User: The target is FliW, a flagellar assembly protein from Dethiosulfovibrio, and the design is a 92-residue minibinder.

Target sequence: MKKLSSSKVKDVSYDESDVFSFPKGIPGFEHLREWLIVGDEDSPVKWLHSVEEDVALPIAHPRTFFGNYDAKISKAALTDLKTENEEDLTVVVVLSIAGGDIKHSTVNLKAPILINSDKRLGMQIIALNENYDVRHPLFPSSSQDSGSD

Starting binder: QRFFENYDFDNVSERDFMRALGRAARAGVYLQELQRLAEEFKSRGLSTKKDLRAFVRERYGTKKNPNRAPFSDGQIFSVMIVIAFIVRNVLQ

Computed backbone of the complex, before any changes:
């Protein structure tokens, strides 16, 4: 058992079997190849936390927010994640929380992180969907969306 | 344990909101729909805990949709928490 050094979560111990390998890294953190998913079991938002540095990305399943989210994933990405079936993959999206205020947060719908839990592999990809945004508001303004009809 | 008799829906924490959102998502109700419902709740001039419970139970608490089982009391409570948070903290 190893101890996680974290400013986000306290007293986390982990085993080598808990670690997800990101062979191509994560854009912006390409040098960090080993990551954990940690946090409050009951919260839909978890930390994708490096085991190498005190770096963590808040992540969630996108359907927590948007029931119709359906990232179109290339066959090359499936091959990189060592599967032929999308059903083997967990899809998560990265949140950006301005000043710790969830109501002003955005979600990166365009670049989900795909996780093969059985193979302990992860990869951030660009979804083939043309209409997904990198900074999609978690709470779009209702006056902007409905008032302009 | 049932918290909703004594729960302060006027001061929903972010932690409670996120946990309730997760529970609602597992029941098949997602933030996008819940925000739409919170907007409806507010636009109808509803405001009290009694209004909120009745509003949520009308939509999820009875078998009016033959393709979906009624929500449990815990699921109703989770939806109430999410809507209350959105009305207070998002919709001003």
């Amino acid at each position: 058992m190893k101890k996680l050094s974290s400013s986000k979560v306290k007293d986390v111990s982990y085993d080598e079997s808990d670690v997800f390998s990101f062979p191509k890294g994560i854009p912006g953190f390409e040098h960090l190849r080993e990551w954990l998913i940690v946090g409050d079991e009951d919260s839909p938002v978890k930390w994708l936390h490096s085991v190498e540095e005190d770096v963590a990305l808040p992540i969630a399943h996108p359907r927590t927010f948007f029931g119709n989210y359906d990232a179109k994933i290339s066959k090359a990405a499936l091959t990189d994640l060592k599967t032929e079936n999308e059903e083997d993959l967990t899809v998560v999206v990265v949140l950006s929380i301005a000043g710790g205020d969830i109501k002003h947060s955005t979600v990166n719908l365009k670049a989900p992180i795909l996780i093969n839990s059985d193979k302990r592999l992860g990869m951030q990809i660009i979804a083939l969907n043309e209409n997904y945004d990198v900074r999609h508001p978690l709470f779009p303004s209702s006056s902007q969306d409905s008032g302009s009809d | 344990q049932r918290f909703f008799e004594n729960y302060d829906f006027d001061n929903v924490s972010e932690r409670d909101f996120m946990r309730a959102l997760g529970r609602a998502a597992r029941a098949g109700v997602y933030l996008q729909e819940l925000q739409r419902l919170a907007e409806e709740f507010k636009s109808r001039g509803l405001s009290t805990k009694k209004d909120l419970r009745a509003f949520v139970r009308e939509r999820y608490g009875t078998k009016k949709n033959p393709n979906r089982a009624p929500f449990s009391d815990g699921q109703i409570f989770s939806v109430m928490i999410v809507i209350a948070f959105i009305v207070r903290n998002v919709l001003q």

Where is the binding site?

Reply: On FliW, it spans helical R63 to F65, the following loop with F66 and G67, loops around D42 and I102, and the stretch from L138 to S142. The binder faces it mainly with helices 2, 3 and 5. All structures and effects on binding here are a prediction model's estimates, not measurements. Each candidate mutates the binder and is compared with the baseline, the best design so far.

User: Binder R19, in helix 2, forms a salt bridge with target D40 and rests against D42. Does R19N push predicted affinity up or down?

Reply: Down. Asparagine only grazes target D42, S43 and P44. This acidic patch probably prefers a long, positively charged side chain.

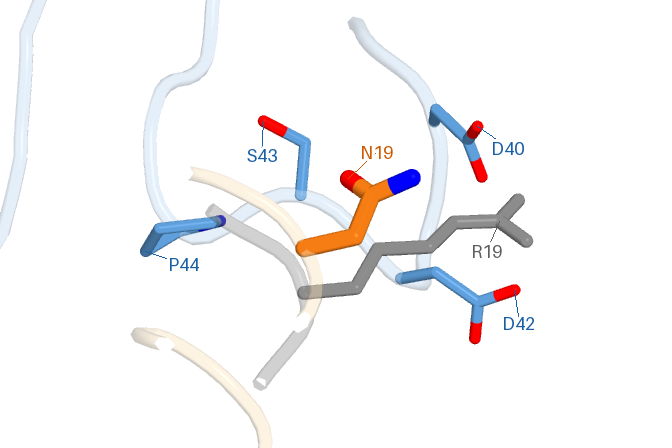
R19N beside target D40, D42, S43 and P44, with the old side chain gray, the new one orange and target residues blue. Each close-up shows one of several predicted models, with close polar atoms joined by dashes; the text goes by what most predictions agree on, which may be fewer bonds.

User: Q35, in helix 3, lies against target F139 and hydrogen bonds to the P140 backbone. L91, in the terminal loop, has no lasting contact. Should Q35R with L91Y be considered a gain-of-binding variant?

Reply: No, it is predicted to lose binding. Arginine bonds to the target's L138 backbone and meets F139 and P140, while tyrosine brushes F139 and S142. Binder Y30 gains target F66, but binder F17 loses F139. The bulkier pair may disturb packing there, though neither can be blamed individually.

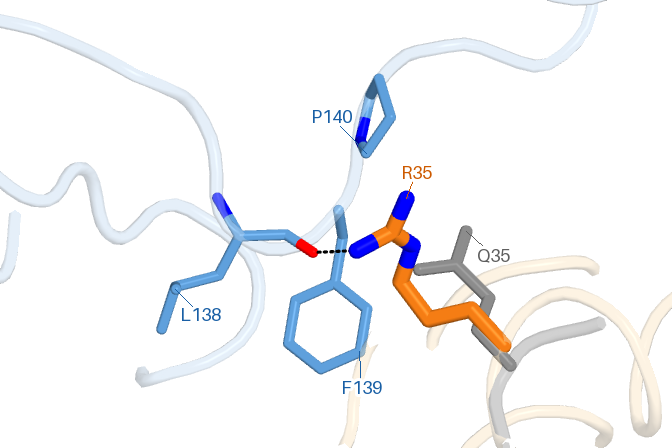
Q35R with target L138, F139 and P140.

User: In helix 2, M18 contacts target V45 and I102, and L21 contacts T64 and F65. Claim: M18I with L21F binds better than the baseline. Agree or disagree?

Reply: Disagree; it is expected to bind far worse. No reliable binding arrangement emerges, so there are no contacts to interpret. Both replacements are hydrophobic, suggesting that shape matters at one or both positions.

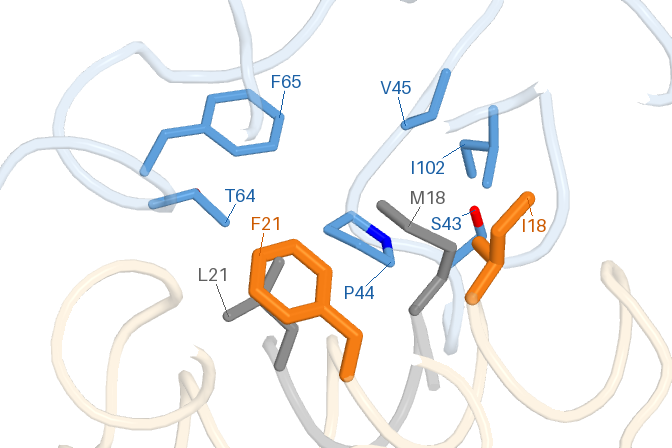
M18I and L21F near target V45, T64, F65 and I102.

User: The next candidate changes L21 again, along with E39 in helix 3, which hydrogen bonds to target S142. Would L21N with E39Q be an affinity-maturing change?

Reply: No, it erodes predicted affinity. Asparagine hardly reaches target T64 and F65, and glutamine has no steady partner. Binder L31 loses its backbone bond to T64, and binder Q35 switches from the P140 backbone to that of L138. Weaker hydrophobic packing is a plausible cause, but the lost S142 bond may contribute.

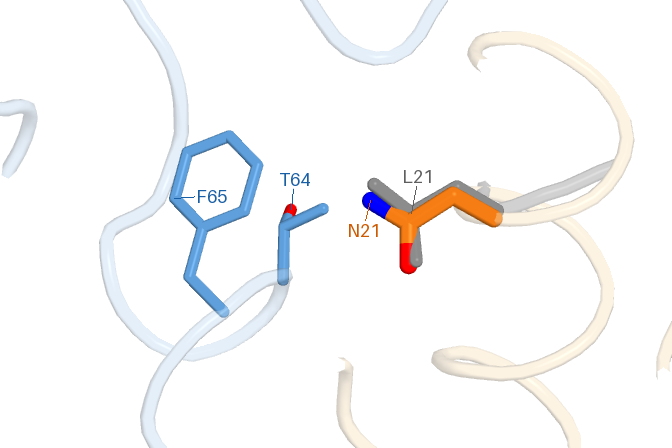
L21N with target T64 and F65.

User: What about L91N alone, at that loop position without a lasting contact? Does affinity go up or down?

Reply: Down, in the prediction. Asparagine finds no partner either. Binder Q35 again switches to target L138, and binder I86 loses F139. Any effect seems indirect, and the contacts don't settle its cause.

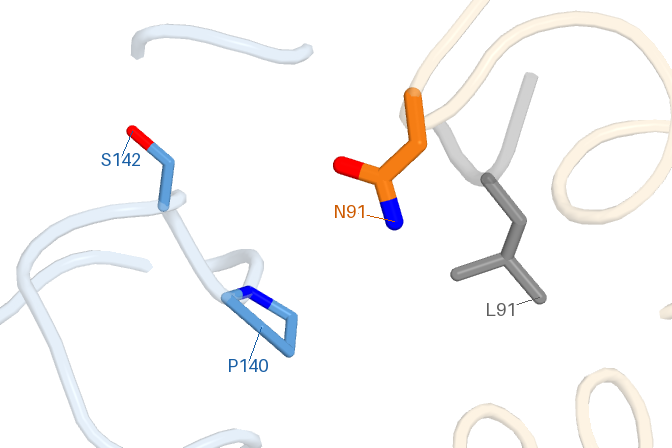
L91N near target P140 and S142.

User: F17, in helix 2, sits against target F139, and neighboring M18 spans V45 and I102. Is F17N with M18L a gain-of-binding variant?

Reply: No, modelled binding weakens. Asparagine makes no steady contact, and leucine keeps target V45 but misses I102. Each mutation gives up hydrophobic contact, so either could be responsible.

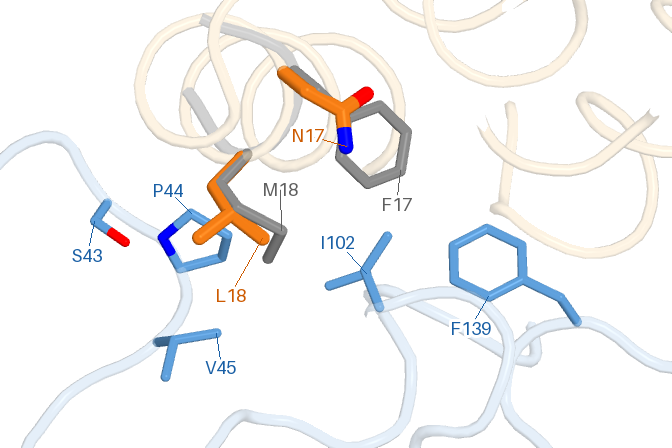
F17N and M18L near target V45, I102 and F139.

User: L31, in helix 3, nestles against target F65, L138 and F139, and its backbone hydrogen bonds to those of T64 and F65. Claim: L31H with L21N, the other leucine touching F65, beats the baseline. Agree?

Reply: Disagree; predicted binding is far worse, and the binder cannot be placed with confidence. Two polar side chains probably suit this hydrophobic patch poorly, though their separate effects are unknown.

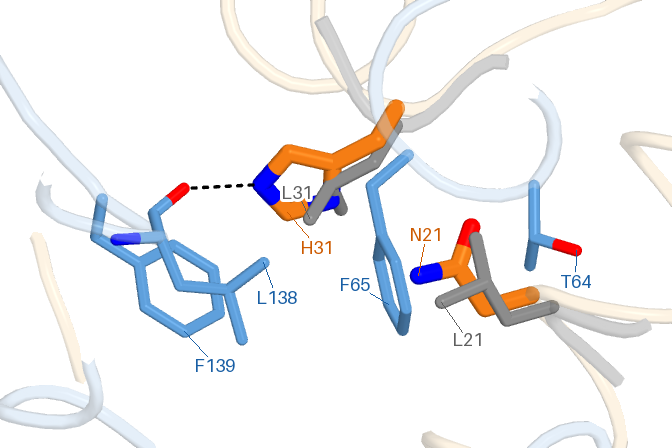
L31H and L21N near target T64, F65, L138 and F139.

User: I86, in helix 5, touches target F139. Would I86L mature affinity?

Reply: No, computed affinity falls. Leucine still touches F139, so the contacts don't explain it. Isoleucine's branching may simply fit better.

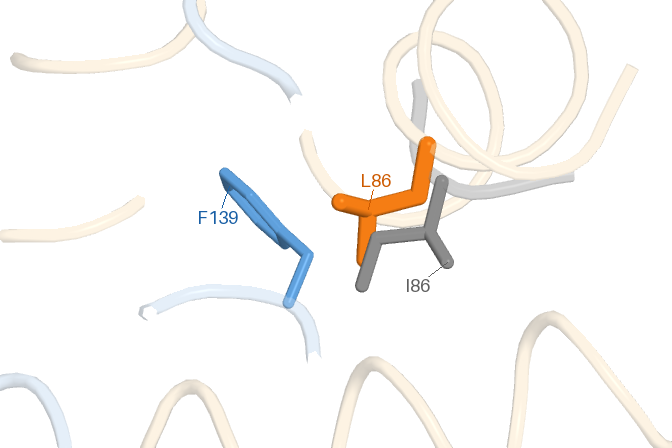
I86L with target F139.

User: Now take R19, with its salt bridge to target D40, and L31, with its hydrophobic contacts and backbone bonds. Do R19Y and L31M together push affinity up or down?

Reply: Down, by a large predicted margin. Tyrosine hydrogen bonds to target D40 and lies along D42 and S43, but carries no charge. Methionine keeps F65, L138 and F139, yet the backbone bonds disappear, and binder I86 loses F139. Losing the salt bridge, the backbone pairing or both could account for it.

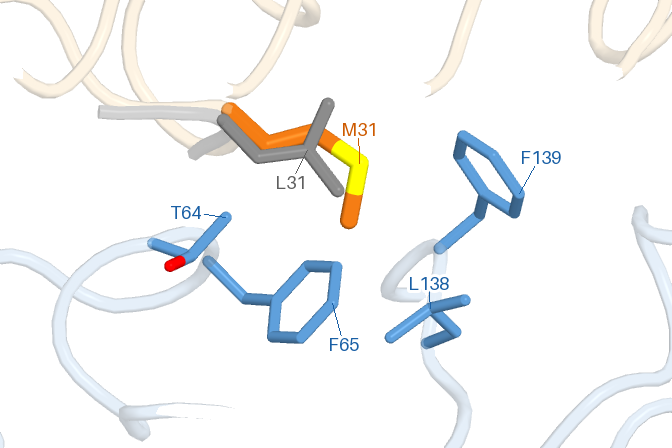
L31M with target T64, F65, L138 and F139.

User: R15, in helix 2, also forms a salt bridge with target D40. Is R15K a gain-of-binding variant?

Reply: No, predicted binding is about neutral, so the baseline stays. Lysine keeps the charge but has no steady contact, suggesting that this particular salt bridge contributes little.

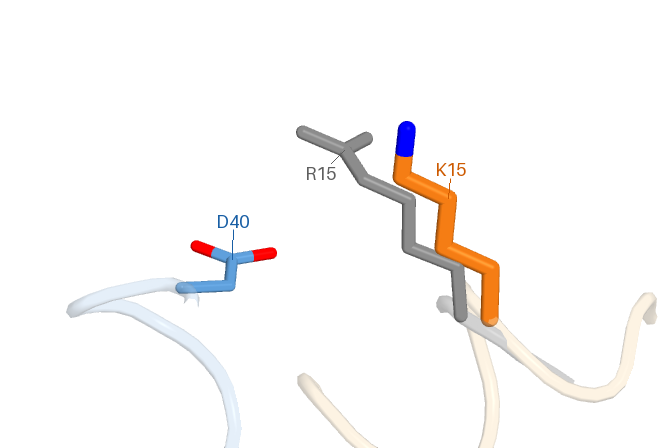
R15K near target D40.

User: A25, in helix 2, rests on target T64, while R88, in helix 5, has no lasting contact. Claim: A25S with R88H is a better binder. Agree or disagree?

Reply: Agree, it is predicted to bind better and becomes the baseline. Serine still rests on T64, histidine has no steady partner, and binder F17 gains target I102. A small hydroxyl-bearing residue plausibly suits the neighboring threonine, but neither mutation can take sole credit.

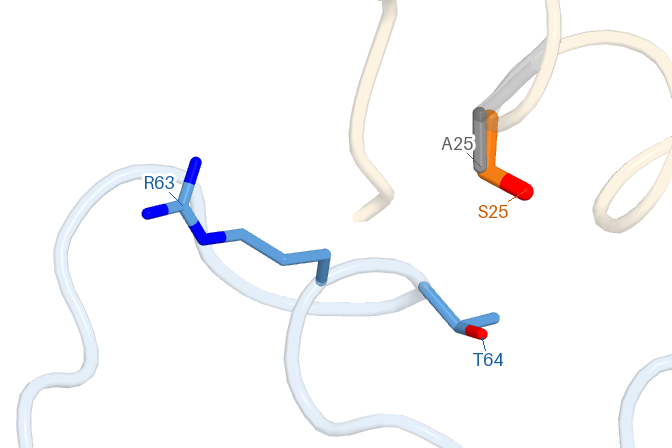
A25S beside target R63 and T64.

User: F85, in helix 5, leans on target I102. Would F85L mature the new baseline's affinity?

Reply: No, it sharply erodes predicted affinity. Leucine scarcely reaches I102. Binder E14 gains a bond to the target's G100 backbone and leaves the like-charged D101, but that apparently cannot offset the lost packing.

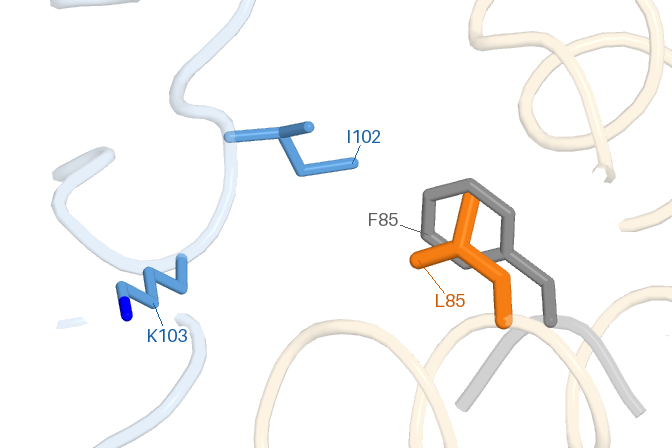
F85L near target I102 and K103.

User: And F85W, replacing the same I102 contact: up or down?

Reply: Neither direction, the prediction suggests, and F85 stays. Tryptophan covers target I102 and also reaches F139, while binder Q35 gains a bond to the L138 backbone. A large aromatic ring seems to be what this position needs, with little benefit from extra size.

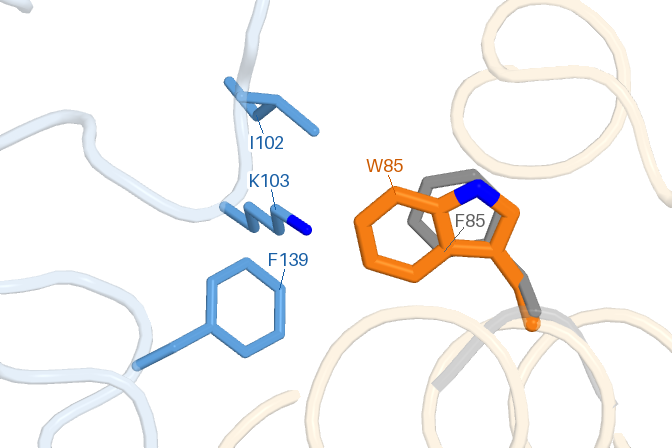
F85W with target I102, K103 and F139.

User: S25 now sits against target T64. Should S25N be considered a gain-of-binding variant?

Reply: No, it is expected to lose a great deal of binding. Asparagine keeps the contact and bonds to the T64 backbone, but binder E14 leaves target D101 and I102, and binder F17 loses F139. Since alanine and serine both fit, the larger side chain may displace helix 2.

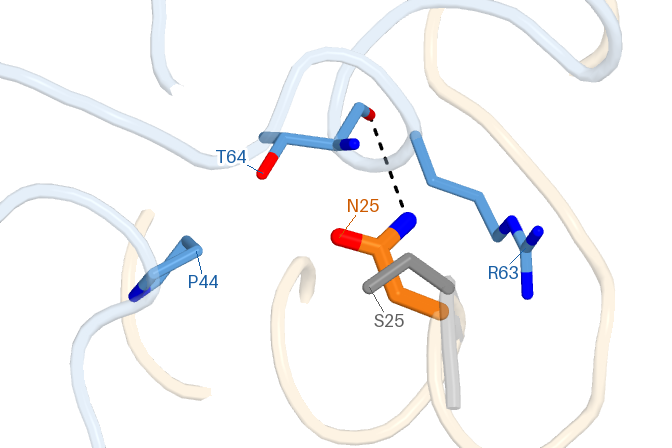
S25N near target P44, R63 and T64.

User: In this baseline, Q35 lies against target F139. Claim: Q35M binds better. Agree?

Reply: Disagree; modelled binding is worse. Methionine keeps F139, but binder F17 loses target I102 and binder I86 loses F139. Glutamine may fit better because it can both cover the ring and offer a polar tip to the nearby backbone.

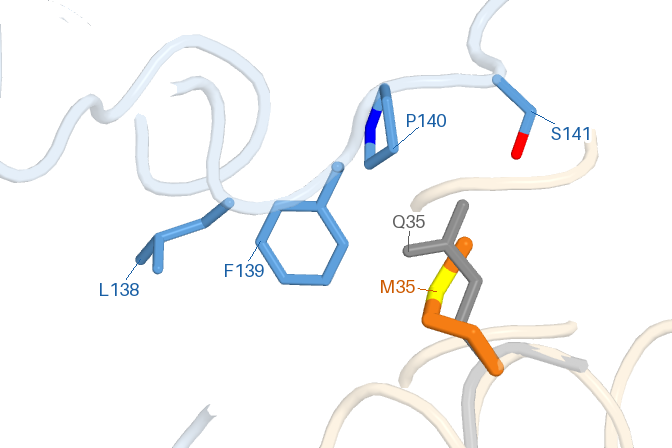
Q35M with target L138, F139, P140 and S141.

User: Y30, in the loop before helix 3, contacts target R63, F66 and G67. Would Y30S be affinity-maturing?

Reply: Yes, it matures predicted affinity and joins the baseline. Serine touches only F66, but binder R19 gains a salt bridge with target D42, and binder Q35 bonds to the L138 backbone. Removing the bulky ring may let the rest of the binder settle more favorably.

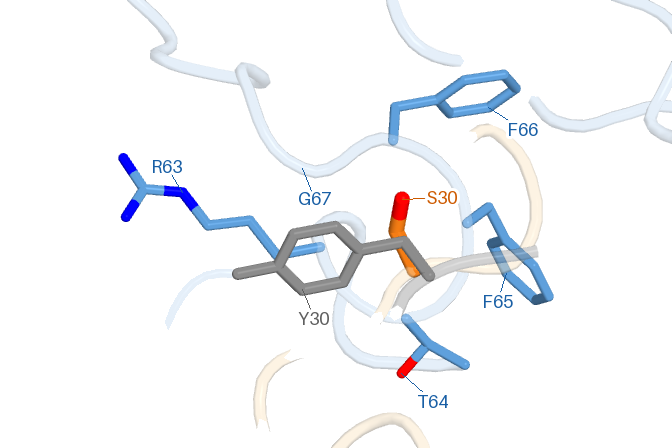
Y30S near target R63, F66 and G67.

User: R19 now pairs with target D42, and V90, in helix 5, contacts K103 and F139. Do R19N and V90D push affinity up or down?

Reply: Far down, as predicted, and the binder shifts position. Asparagine only skims target D40, S43 and V45, while aspartate lands near the negative D101. Binder E14 leaves D101, and binder Q35 loses its L138 bond. Charge repulsion and lost packing probably compound the missing salt bridge.

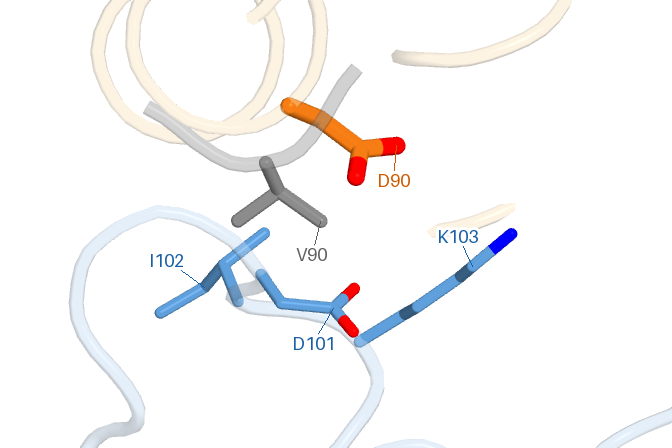
V90D near target D101, I102 and K103, with the old binder laid onto the new pose.

User: From those same contacts, is R19N with V90L a gain-of-binding variant?

Reply: No, the predicted loss is large. Asparagine touches target D42 without a salt bridge, and leucine keeps K103 and F139. Binder M18 loses I102, E14 leaves D101, and Q35 loses its L138 bond. R19N alone was unfavorable on the starting design, so leucine's share is uncertain.

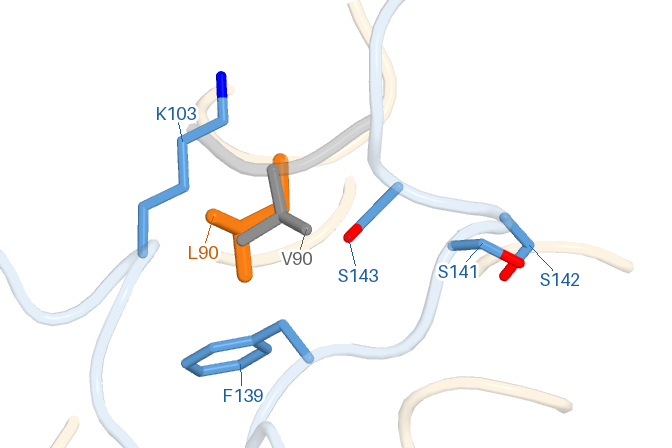
V90L near target K103, F139 and S142.

User: Which design is best overall?

Reply: The one carrying A25S, Y30S and R88H. It is predicted to bind far better than the start, with a confidently modelled interface in which binder S25 also hydrogen bonds to target T64.

Final binder: QRFFENYDFDNVSERDFMRALGRASRAGVSLQELQRLAEEFKSRGLSTKKDLRAFVRERYGTKKNPNRAPFSDGQIFSVMIVIAFIVHNVLQ

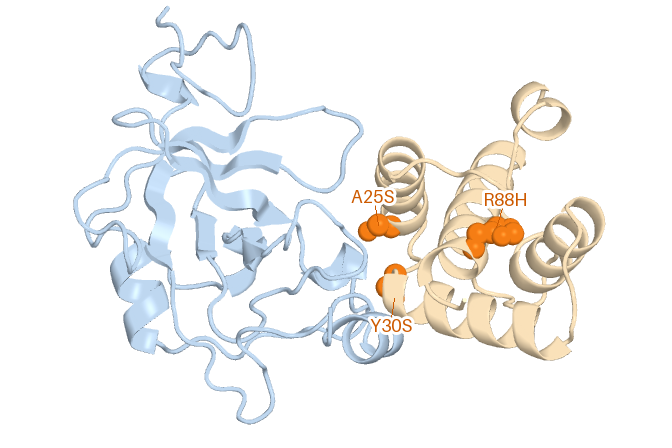
The final complex, with the target pale blue, the binder pale orange and side chains that differ from the start as orange spheres.

User: What does this target want from a binder?

Reply: The predictions favor well-fitted hydrophobic side chains: binder F17, L31 and V90 around target F139, L21 against T64 and F65, and M18 across V45 and I102. Much of that evidence comes from paired mutations. Single mutations support a large aromatic at binder position 85, facing target I102, and isoleucine over leucine at 86.

They also favor backbone pairing of binder L31 and Q32 with target T64 and F65, glutamine at 35 beside L138 and F139, and arginine at 19 for the acidic D40 and D42. Small side chains, serine in the best design, suit binder positions 25 and 30, while 15 tolerates lysine.

The changes to avoid, on these predictions, are extra bulk at 25, shrinking 85, removing the charge at 19 and, less certainly, making the hydrophobic positions polar or placing an acid near target D101. An added contact or hydrogen bond is not enough if the surrounding fit suffers.